# Shaping a nanobody around a tryptophan of YbiA

A loop tryptophan sits at the heart of this site on the bacterial N-glycosidase YbiA, with nanobody side chains gathered around it.

Target sequence: MHDSKLLEDLRARFNAGEPLDFTFFWGHQRSKDAVTASCFSQWYEAEFVVEGQRYPTAEHFMMAEKAALFDDQEIRAQVLQAPTPNAAKALGRKVRGFNDQRWLQHRYDIVVQANQAKFSQNPELNEFLMRTGSRVIVEASPVDAIWGIGLAQDHADVNDPNLWKGLNLLGFALMQVRDGRVGSS

Starting nanobody: QVQLQESGGGLVQAGGSLRLSCTTSGFTVDINLMSWFRQAPGEEREFVGAIFVGDGTTYYADSVKGRFTISRDNAKNTFYLQMNSLKTEDTAVYYCAAQVDLPVPGGIKYYWGQGTQVTVSS

Here is the predicted structure of the unmutated complex.
């Protein structure tokens, strides 16, 4: 799957006049009393299990799978024991044998897999995800042009996908998880 | 009434330092993150940096990384932007902004300060 095709398809929908509504998020802070859009962050603490292995965040899963993709079992073991998502991300930068093109080919599906497990195993988060309905989910991070849109949510420009400076891959992954549950739940 | 007020702006020579403050009041819900933005005349508003209130994680625009530091005084609801090694291109009005996450699906909301002028002379 070509990462830019997801954004190209969204732009085509927008340019054809389809009305789009948006859910924006940036941040990973857990609220004491309610689930908020911060639950969409890869760094949000929500434990899930895949093939018998516990992951405290989607970031831990992503970095463990990155290490596995490149056969770096030493880094994978360290990621699984990382005390924070920040530490997991830092270990992911140390994966030996890394090949950028191979990572680009797999990274999206890995994040979908992480979020499928995260949301199916945490019912309150899944309820929040489902309540986004048909909204376009958008990571409004001014510092992330891969997983987010490279813009903070401070201007009306965030409502025009042609003006985004990033791919929004996390937003698309979350929408795929949300929409893949229609008809199967 | 929610309010954000910046202070600490002024005139400083290139190579100098300045510390901006942002004081928050009237919030009835937790602030998720605090950000600094800047805007030079005739230009679009530019992200400078942010601090996530819960764990203190910071992010910076590449143009200021290594020179600017964001911090918080929890006791005073005050956020700081320490600006070191200032350059003439840092001249702008600096705004603080607070992001609040809402428990509804459409849900983030920003609150903005009035801005404080920083002028860096050569």
């Amino acid at each position: 799957m070509h990462d830019s095709k997801l954004l190209e398809d969204l732009r085509a929908r927008f340019n054809a006049g389809e009305p789009l509504d948006f859910t924006f998020f940036w941040g990973h802070q857990r609220s004491k009393d309610a689930v908020t859009a911060s639950c969409f962050s890869q760094w949000y603490e929500a434990e899930f299990v895949v093939e018998g292995q516990r992951y405290p965040t989607a970031e831990h899963f992503m970095m463990a799978e990155k290490a596995a993709l490149f056969d770096d079992q030493e880094i994978r073991a360290q990621v699984l024991q990382a005390p924070t998502p920040n530490a997991a991300k830092a270990l992911g930068r140390k994966v030996r044998g890394f090949n950028d093109q191979r990572w680009l080919q797999h990274r999206y599906d890995i994040v979908v897999q992480a979020n499928q497990a995260k949301f199916s195993q945490n019912p309150e988060l899944n309820e929040f995800l489902m309540r986004t309905g048909s909204r376009v989910i958008v990571e409004a991070s001014p510092v992330d042009a891969i997983w987010g849109i490279g813009l903070a949510q401070d201007h009306a420009d965030v409502n025009d996908p042609n003006l985004w400076k990033g791919l929004n891959l996390l937003g698309f992954a979350l929408m795929q998880v949300r929409d893949g549950r229609v008809g199967s739940s | 009434q929610v309010q954000l007020q910046e202070s600490g702006g002024g005139l400083v020579q290139a190579g100098g330092s300045l510390r901006l403050s942002c004081t928050t009041s009237g919030f009835t819900v937790d602030i998720n993150l605090m950000s600094w933005f800047r805007q030079a005349p005739g230009e679009e508003r530019e992200f400078v940096g942010a601090i996530f209130v819960g764990d203190g994680t910071t992010y910076y625009a590449d143009s200021v990384k290594g020179r600017f530091t964001i911090s918080r005084d929890n006791a005073k609801n005050t956020f700081y932007l320490q600006m070191n090694s200032l350059k003439t291109e840092d001249t702008a009005v600096y705004y603080c902004a607070a992001q609040v996450d809402l428990p509804v699906p459409g849900g983030i909301k920003y609150y903005w300060g009035q801005g404080t002028q920083v002028t860096v002379s050569s």

That tryptophan is the target's W26, with both chains numbered sequentially rather than by an antibody scheme. Every structure and change in binding here comes from computation, not experiment. Each mutant is built on the current lead, initially the starting nanobody, and compared with it.

## I108E

In the binder's CDR3, I108 rests against target F24, F25 and Q153. What does glutamate do here?

Predicted binding is about the same, and isoleucine stays. E108 touches target F24 and A37 and bonds to Q153 through its backbone. Gains and losses elsewhere may cancel out.

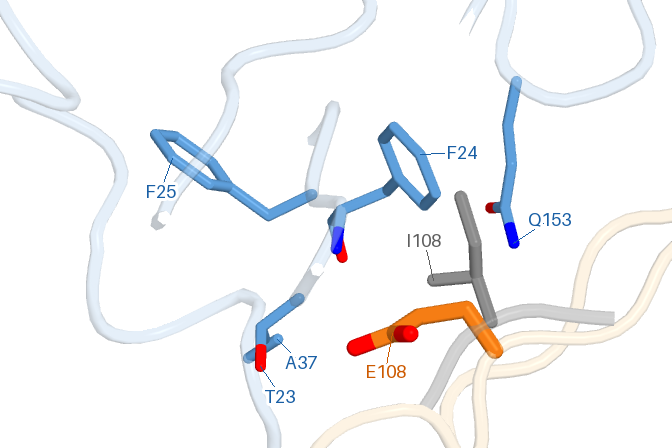
I108E near target F24, F25 and Q153, with the old side chain gray, the new one orange and target residues blue. The close-ups each come from a single predicted structure, whose polar contacts are dashed; the description keeps to bonds found in a majority of the models.

## N32V/F52H/P103T

CDR1's N32 hydrogen-bonds to the target's W26 backbone, CDR2's F52 covers target W26, G27 and H28, and CDR3's P103 grazes the surface. What if all three change?

The modelled interaction gets much weaker, and the mutant is dropped. The nanobody adopts another pose, with H52 bonding to the backbone of target P142 and G150, while V32 and T103 make little or no contact.

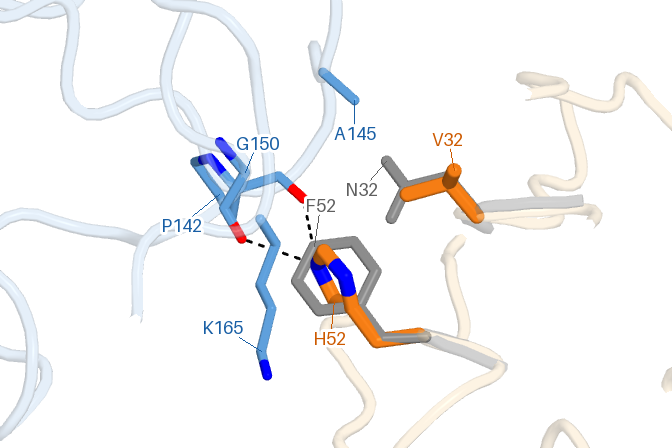
F52H and N32V near target P142, G150 and K165, with the old binder laid onto the new pose.

## L33V/F52E

CDR1's L33 and CDR2's F52 both lean on target W26. How do valine and glutamate compare?

Predicted binding is much stronger, making this the current lead. V33 still meets the tryptophan, while E52 hydrogen-bonds to the side chain and backbone of target H28. This polar pairing plausibly helps, though neither substitution is tested alone.

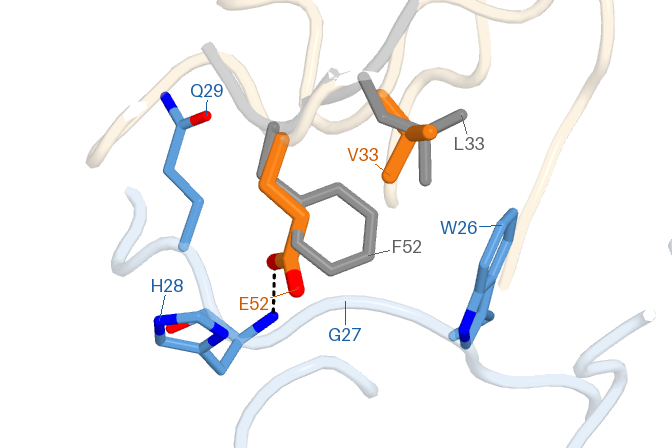
F52E and L33V beside target W26, G27, H28 and Q29.

## Y59P/L102E/P103L

CDR2's Y59 lies against target W26 and V143. In CDR3, L102 skims the surface and the P103 backbone bonds to target R131. What follows from replacing them?

The trio is predicted to destabilize the complex severely and is discarded. No reliable pose emerges, although losing an aromatic ring beside the tryptophan could contribute.

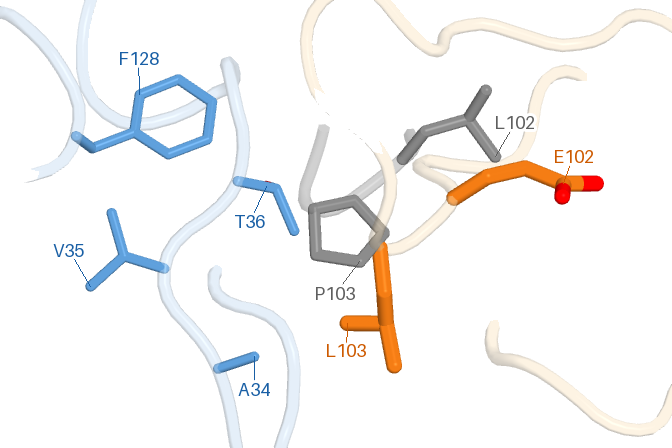
P103L and L102E with target A34, V35, T36 and F128.

## V33I/Y59F

Binder V33 and Y59 both contact target W26. Does adding a carbon to one and removing the other's hydroxyl matter?

Predicted binding hardly moves, so the current lead stands. Both residues keep their partners, suggesting that the ring at 59 matters more than its hydroxyl.

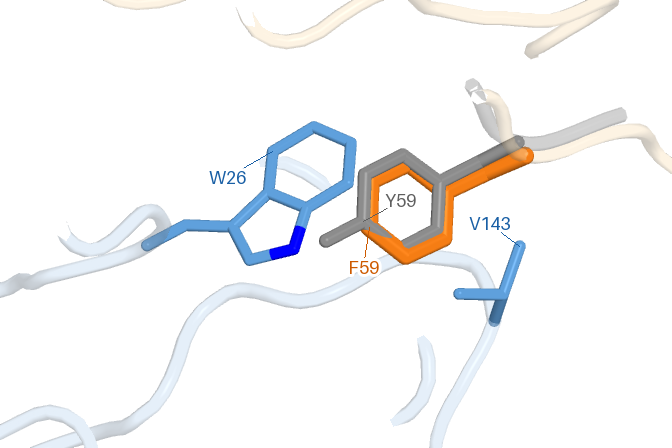
Y59F beside target W26 and V143.

## D101S

In the current lead, CDR3's D101 simply rests on target T36. What happens with a smaller, neutral serine?

This substitution is predicted to strengthen binding and is carried forward. S101 hydrogen-bonds to target T36 and S38 and to the backbone of A37 and S38, while binder L102 gains a backbone bond with target A37. A compact hydroxyl probably fits this loop more closely than a carboxylate.

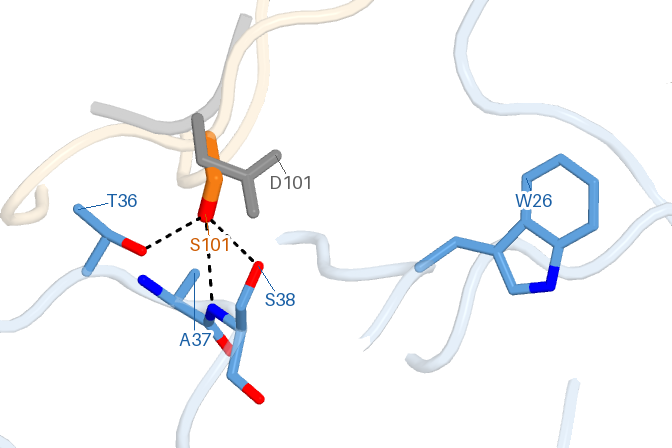
D101S with target W26, T36, A37 and S38.

## N32E/P103N

Binder N32 now bonds to target S38 and the backbone of W26 and Q29, while binder P103 makes only glancing contact. How do glutamate and asparagine fare?

Predicted binding is far weaker, and the pair is set aside. E32 shifts to target G27 and H28, and N103 reaches target A34 and R131. Binder S101 loses hydrogen bonds, which may explain the cost.

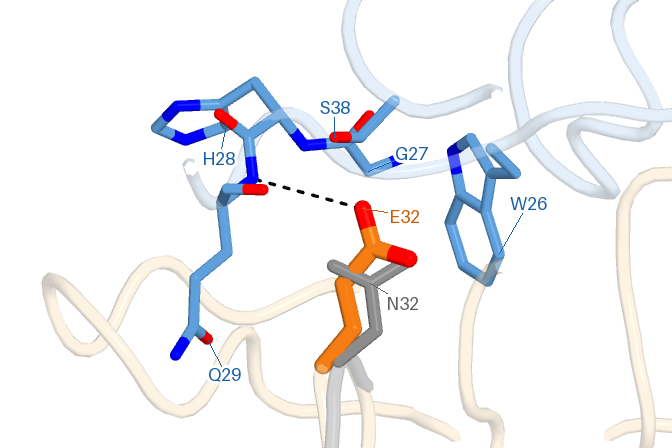
N32E among target W26, G27, H28, Q29 and S38.

## V33L/P103N/V104L

Binder V33 touches target W26, while P103 and V104 in CDR3 brush target F128. What comes of restoring L33 and changing this pair?

The modelled interaction gets stronger, and this mutant becomes the current lead. N103 meets target A34 and hydrogen-bonds to the V35 backbone, while its own backbone bonds to target R131. The leucines keep the earlier contacts, so asparagine is a plausible but unproven source of the gain.

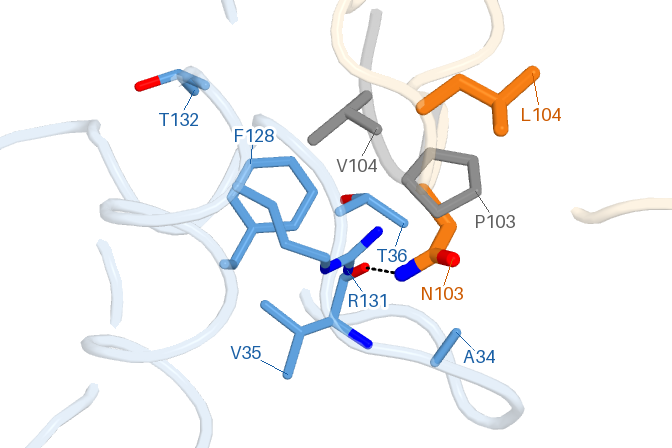
P103N and V104L near target A34, V35, F128 and R131.

## N32L/E52K/L102W

Binder N32, E52 and L102 hydrogen-bond to target W26, H28 and A37, respectively. What do two hydrophobic replacements and a charge reversal bring?

They are predicted to impair binding greatly and are not kept. The pose is uncertain, but leucine lacks asparagine's amide, and lysine cannot accept hydrogen bonds as glutamate does.

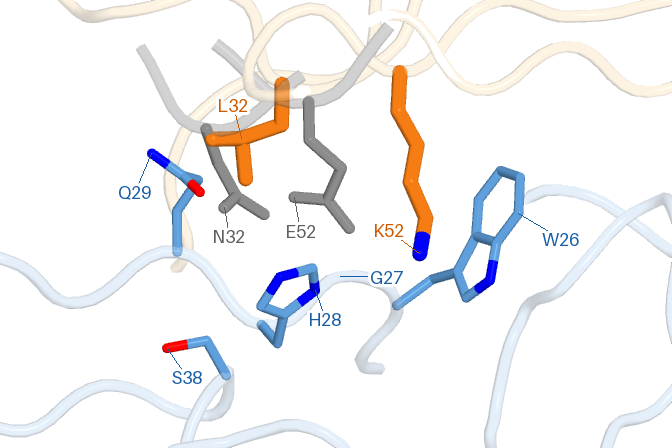
E52K and N32L with target W26, H28 and Q29.

## D55S/P105L

CDR2's D55 hydrogen-bonds to target H28. CDR3's P105 sits against target R135 and bonds through its backbone to T23. Can serine and leucine take over?

Predicted binding is much weaker, leaving the current lead in place. L105 retains both partners, but S55 loses the histidine bond. That loss, or a more flexible CDR3, may be responsible.

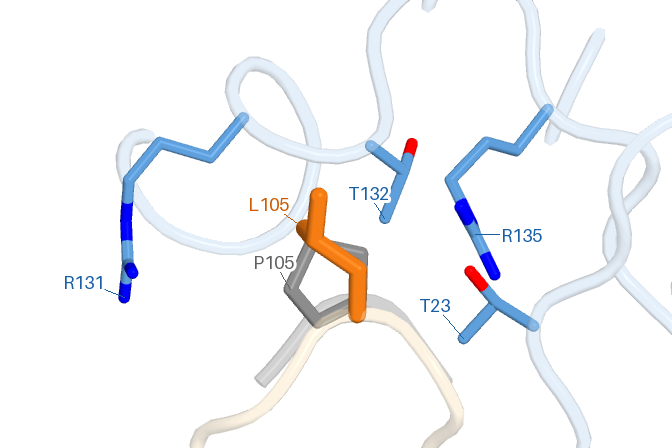
P105L near target T23, R131, T132 and R135.

## D55Q/S101R/N103I

Binder D55 bonds to target H28, while binder S101 and N103 grip the target stretch from A34 to S38. How are larger side chains received?

The modelled interaction gets far weaker, and the mutant is rejected. With no dependable pose, crowding by arginine is only a guess.

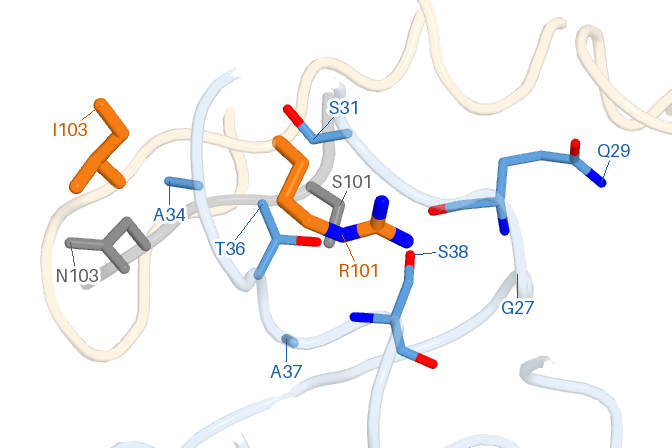
S101R and N103I laid onto the earlier design's pose, near target A34, T36, A37 and S38.

## D55R

What if only binder D55, a partner of target H28, changes to arginine?

This is predicted to weaken binding sharply, so aspartate stays. R55 forms a salt bridge with target E45 but merely touches H28, and binder Q99 loses its bond to the target's W26 backbone. The new charge pair apparently cannot repay those hydrogen bonds.

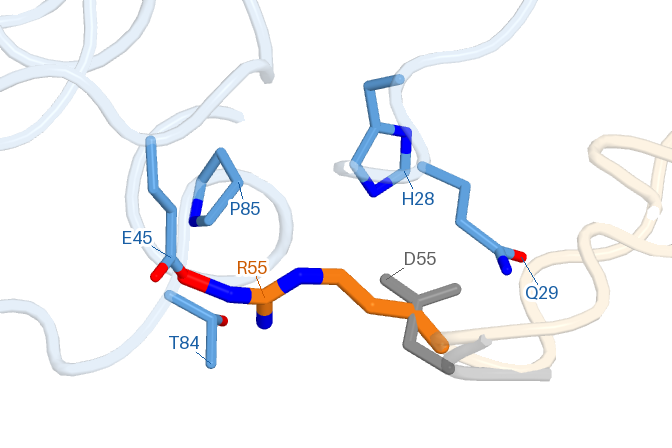
D55R beside target H28, Q29 and E45.

## L102S

Binder L102 pairs with target A37 backbone to backbone. Does swapping its side chain for serine's matter?

The swap is predicted to destabilize the complex greatly and is dropped. The backbone bond survives, so the contacts offer no explanation. Leucine might help shape CDR3.

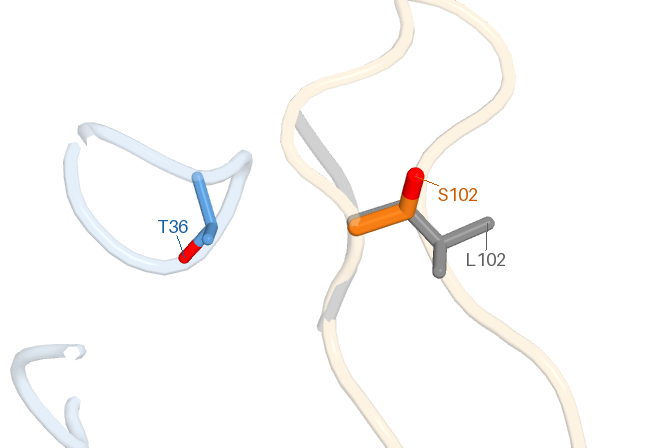
L102S beside target T36.

## E52G/Y59V

Binder E52 bonds to target H28 and Q29, and binder Y59 covers target W26 and V143. What does trimming both do?

Predicted binding is far weaker, and the current lead holds. V59 keeps its partners, but G52 has no lasting contact and binder S101 loses hydrogen bonds. The thinner polar network probably contributes.

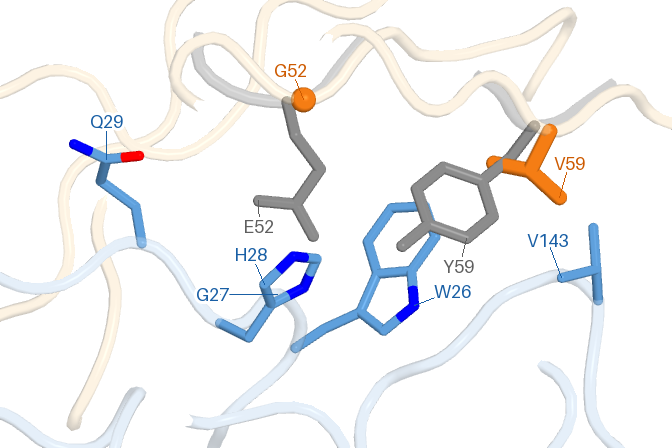
Y59V and E52G with target W26, H28, Q29 and V143.

## N32L/D55N/L102S

Binder N32, D55 and L102 bond to target W26, H28 and A37, respectively. How does this combination fare?

It is predicted to impair binding severely and is discarded. No trustworthy pose shows why, though L102S is already costly alone.

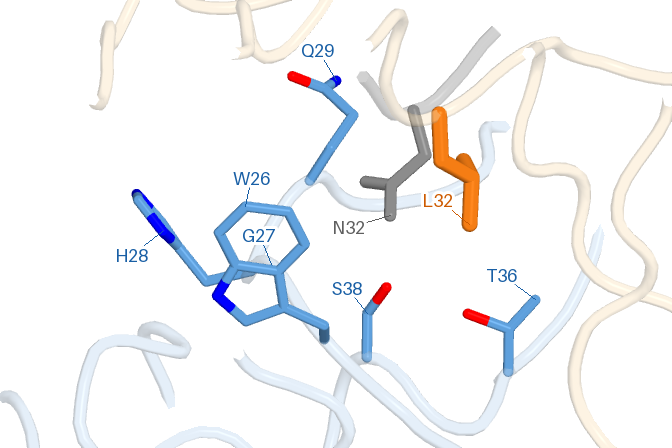
N32L near target W26, Q29 and S38.

## P105V/G107D

Binder P105 contacts target T23 and R135, and nearby G107 in CDR3 grazes target F24. What do valine and aspartate offer?

The modelled interaction gets much weaker, so neither is kept. Both make only faint contact, and binder N32 and S101 lose hydrogen bonds. Proline and glycine may set the loop's shape.

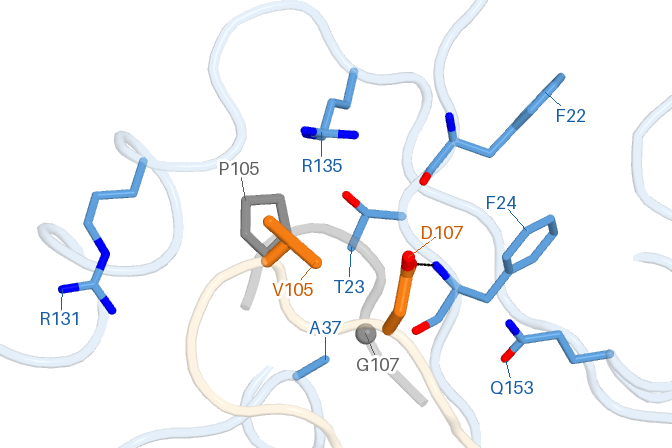
P105V and G107D near target T23, F24, R135 and Q153.

## D55N/N103L/G107Y

Binder D55 bonds to target H28 and binder N103 to the target's V35 backbone, while binder G107 scarcely reaches the surface. What happens with asparagine, leucine and tyrosine?

Together they are predicted to weaken binding greatly, and the current lead remains. No convincing pose is found, so lost bonds and added bulk are only possible causes.

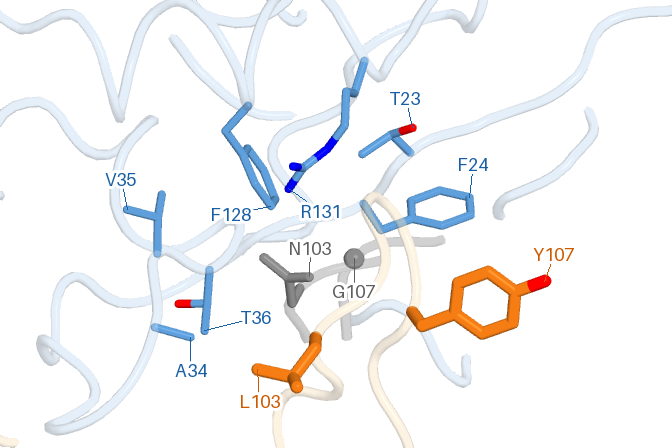
N103L and G107Y with target F24, A34, V35 and R131.

## F52E/D101S/P103N/V104L

The best design overall carries these substitutions, and its predicted binding is much stronger than the starting nanobody's.

Final sequence: QVQLQESGGGLVQAGGSLRLSCTTSGFTVDINLMSWFRQAPGEEREFVGAIEVGDGTTYYADSVKGRFTISRDNAKNTFYLQMNSLKTEDTAVYYCAAQVSLNLPGGIKYYWGQGTQVTVSS

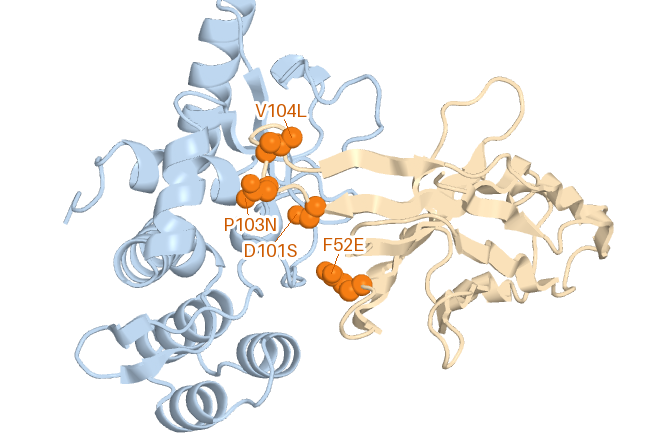
The final complex, with the target pale blue, the binder pale orange and side chains that differ from the start as orange spheres.

The predictions favor a hydrophobic cradle for target W26, built from binder L33, F47, A50 and an aromatic ring at 59, with binder N32 and Q99 bonding to the tryptophan's backbone. Beside it, they favor acidic side chains at binder positions 52 and 55 to engage target H28.

In CDR3, they favor a small hydroxyl at 101, leucine at 102 and an amide at 103 along target A34 to S38. Binder P105, G106 and I108 line the target strand around F24, while framework F37, R45 and W112 meet target D154.

The modelled outcomes argue against arginine at binder position 55 and serine at 102. Replacing binder N32, P105 or G107, or putting a bulky residue at 101, also looks risky, although that evidence comes only from combined substitutions.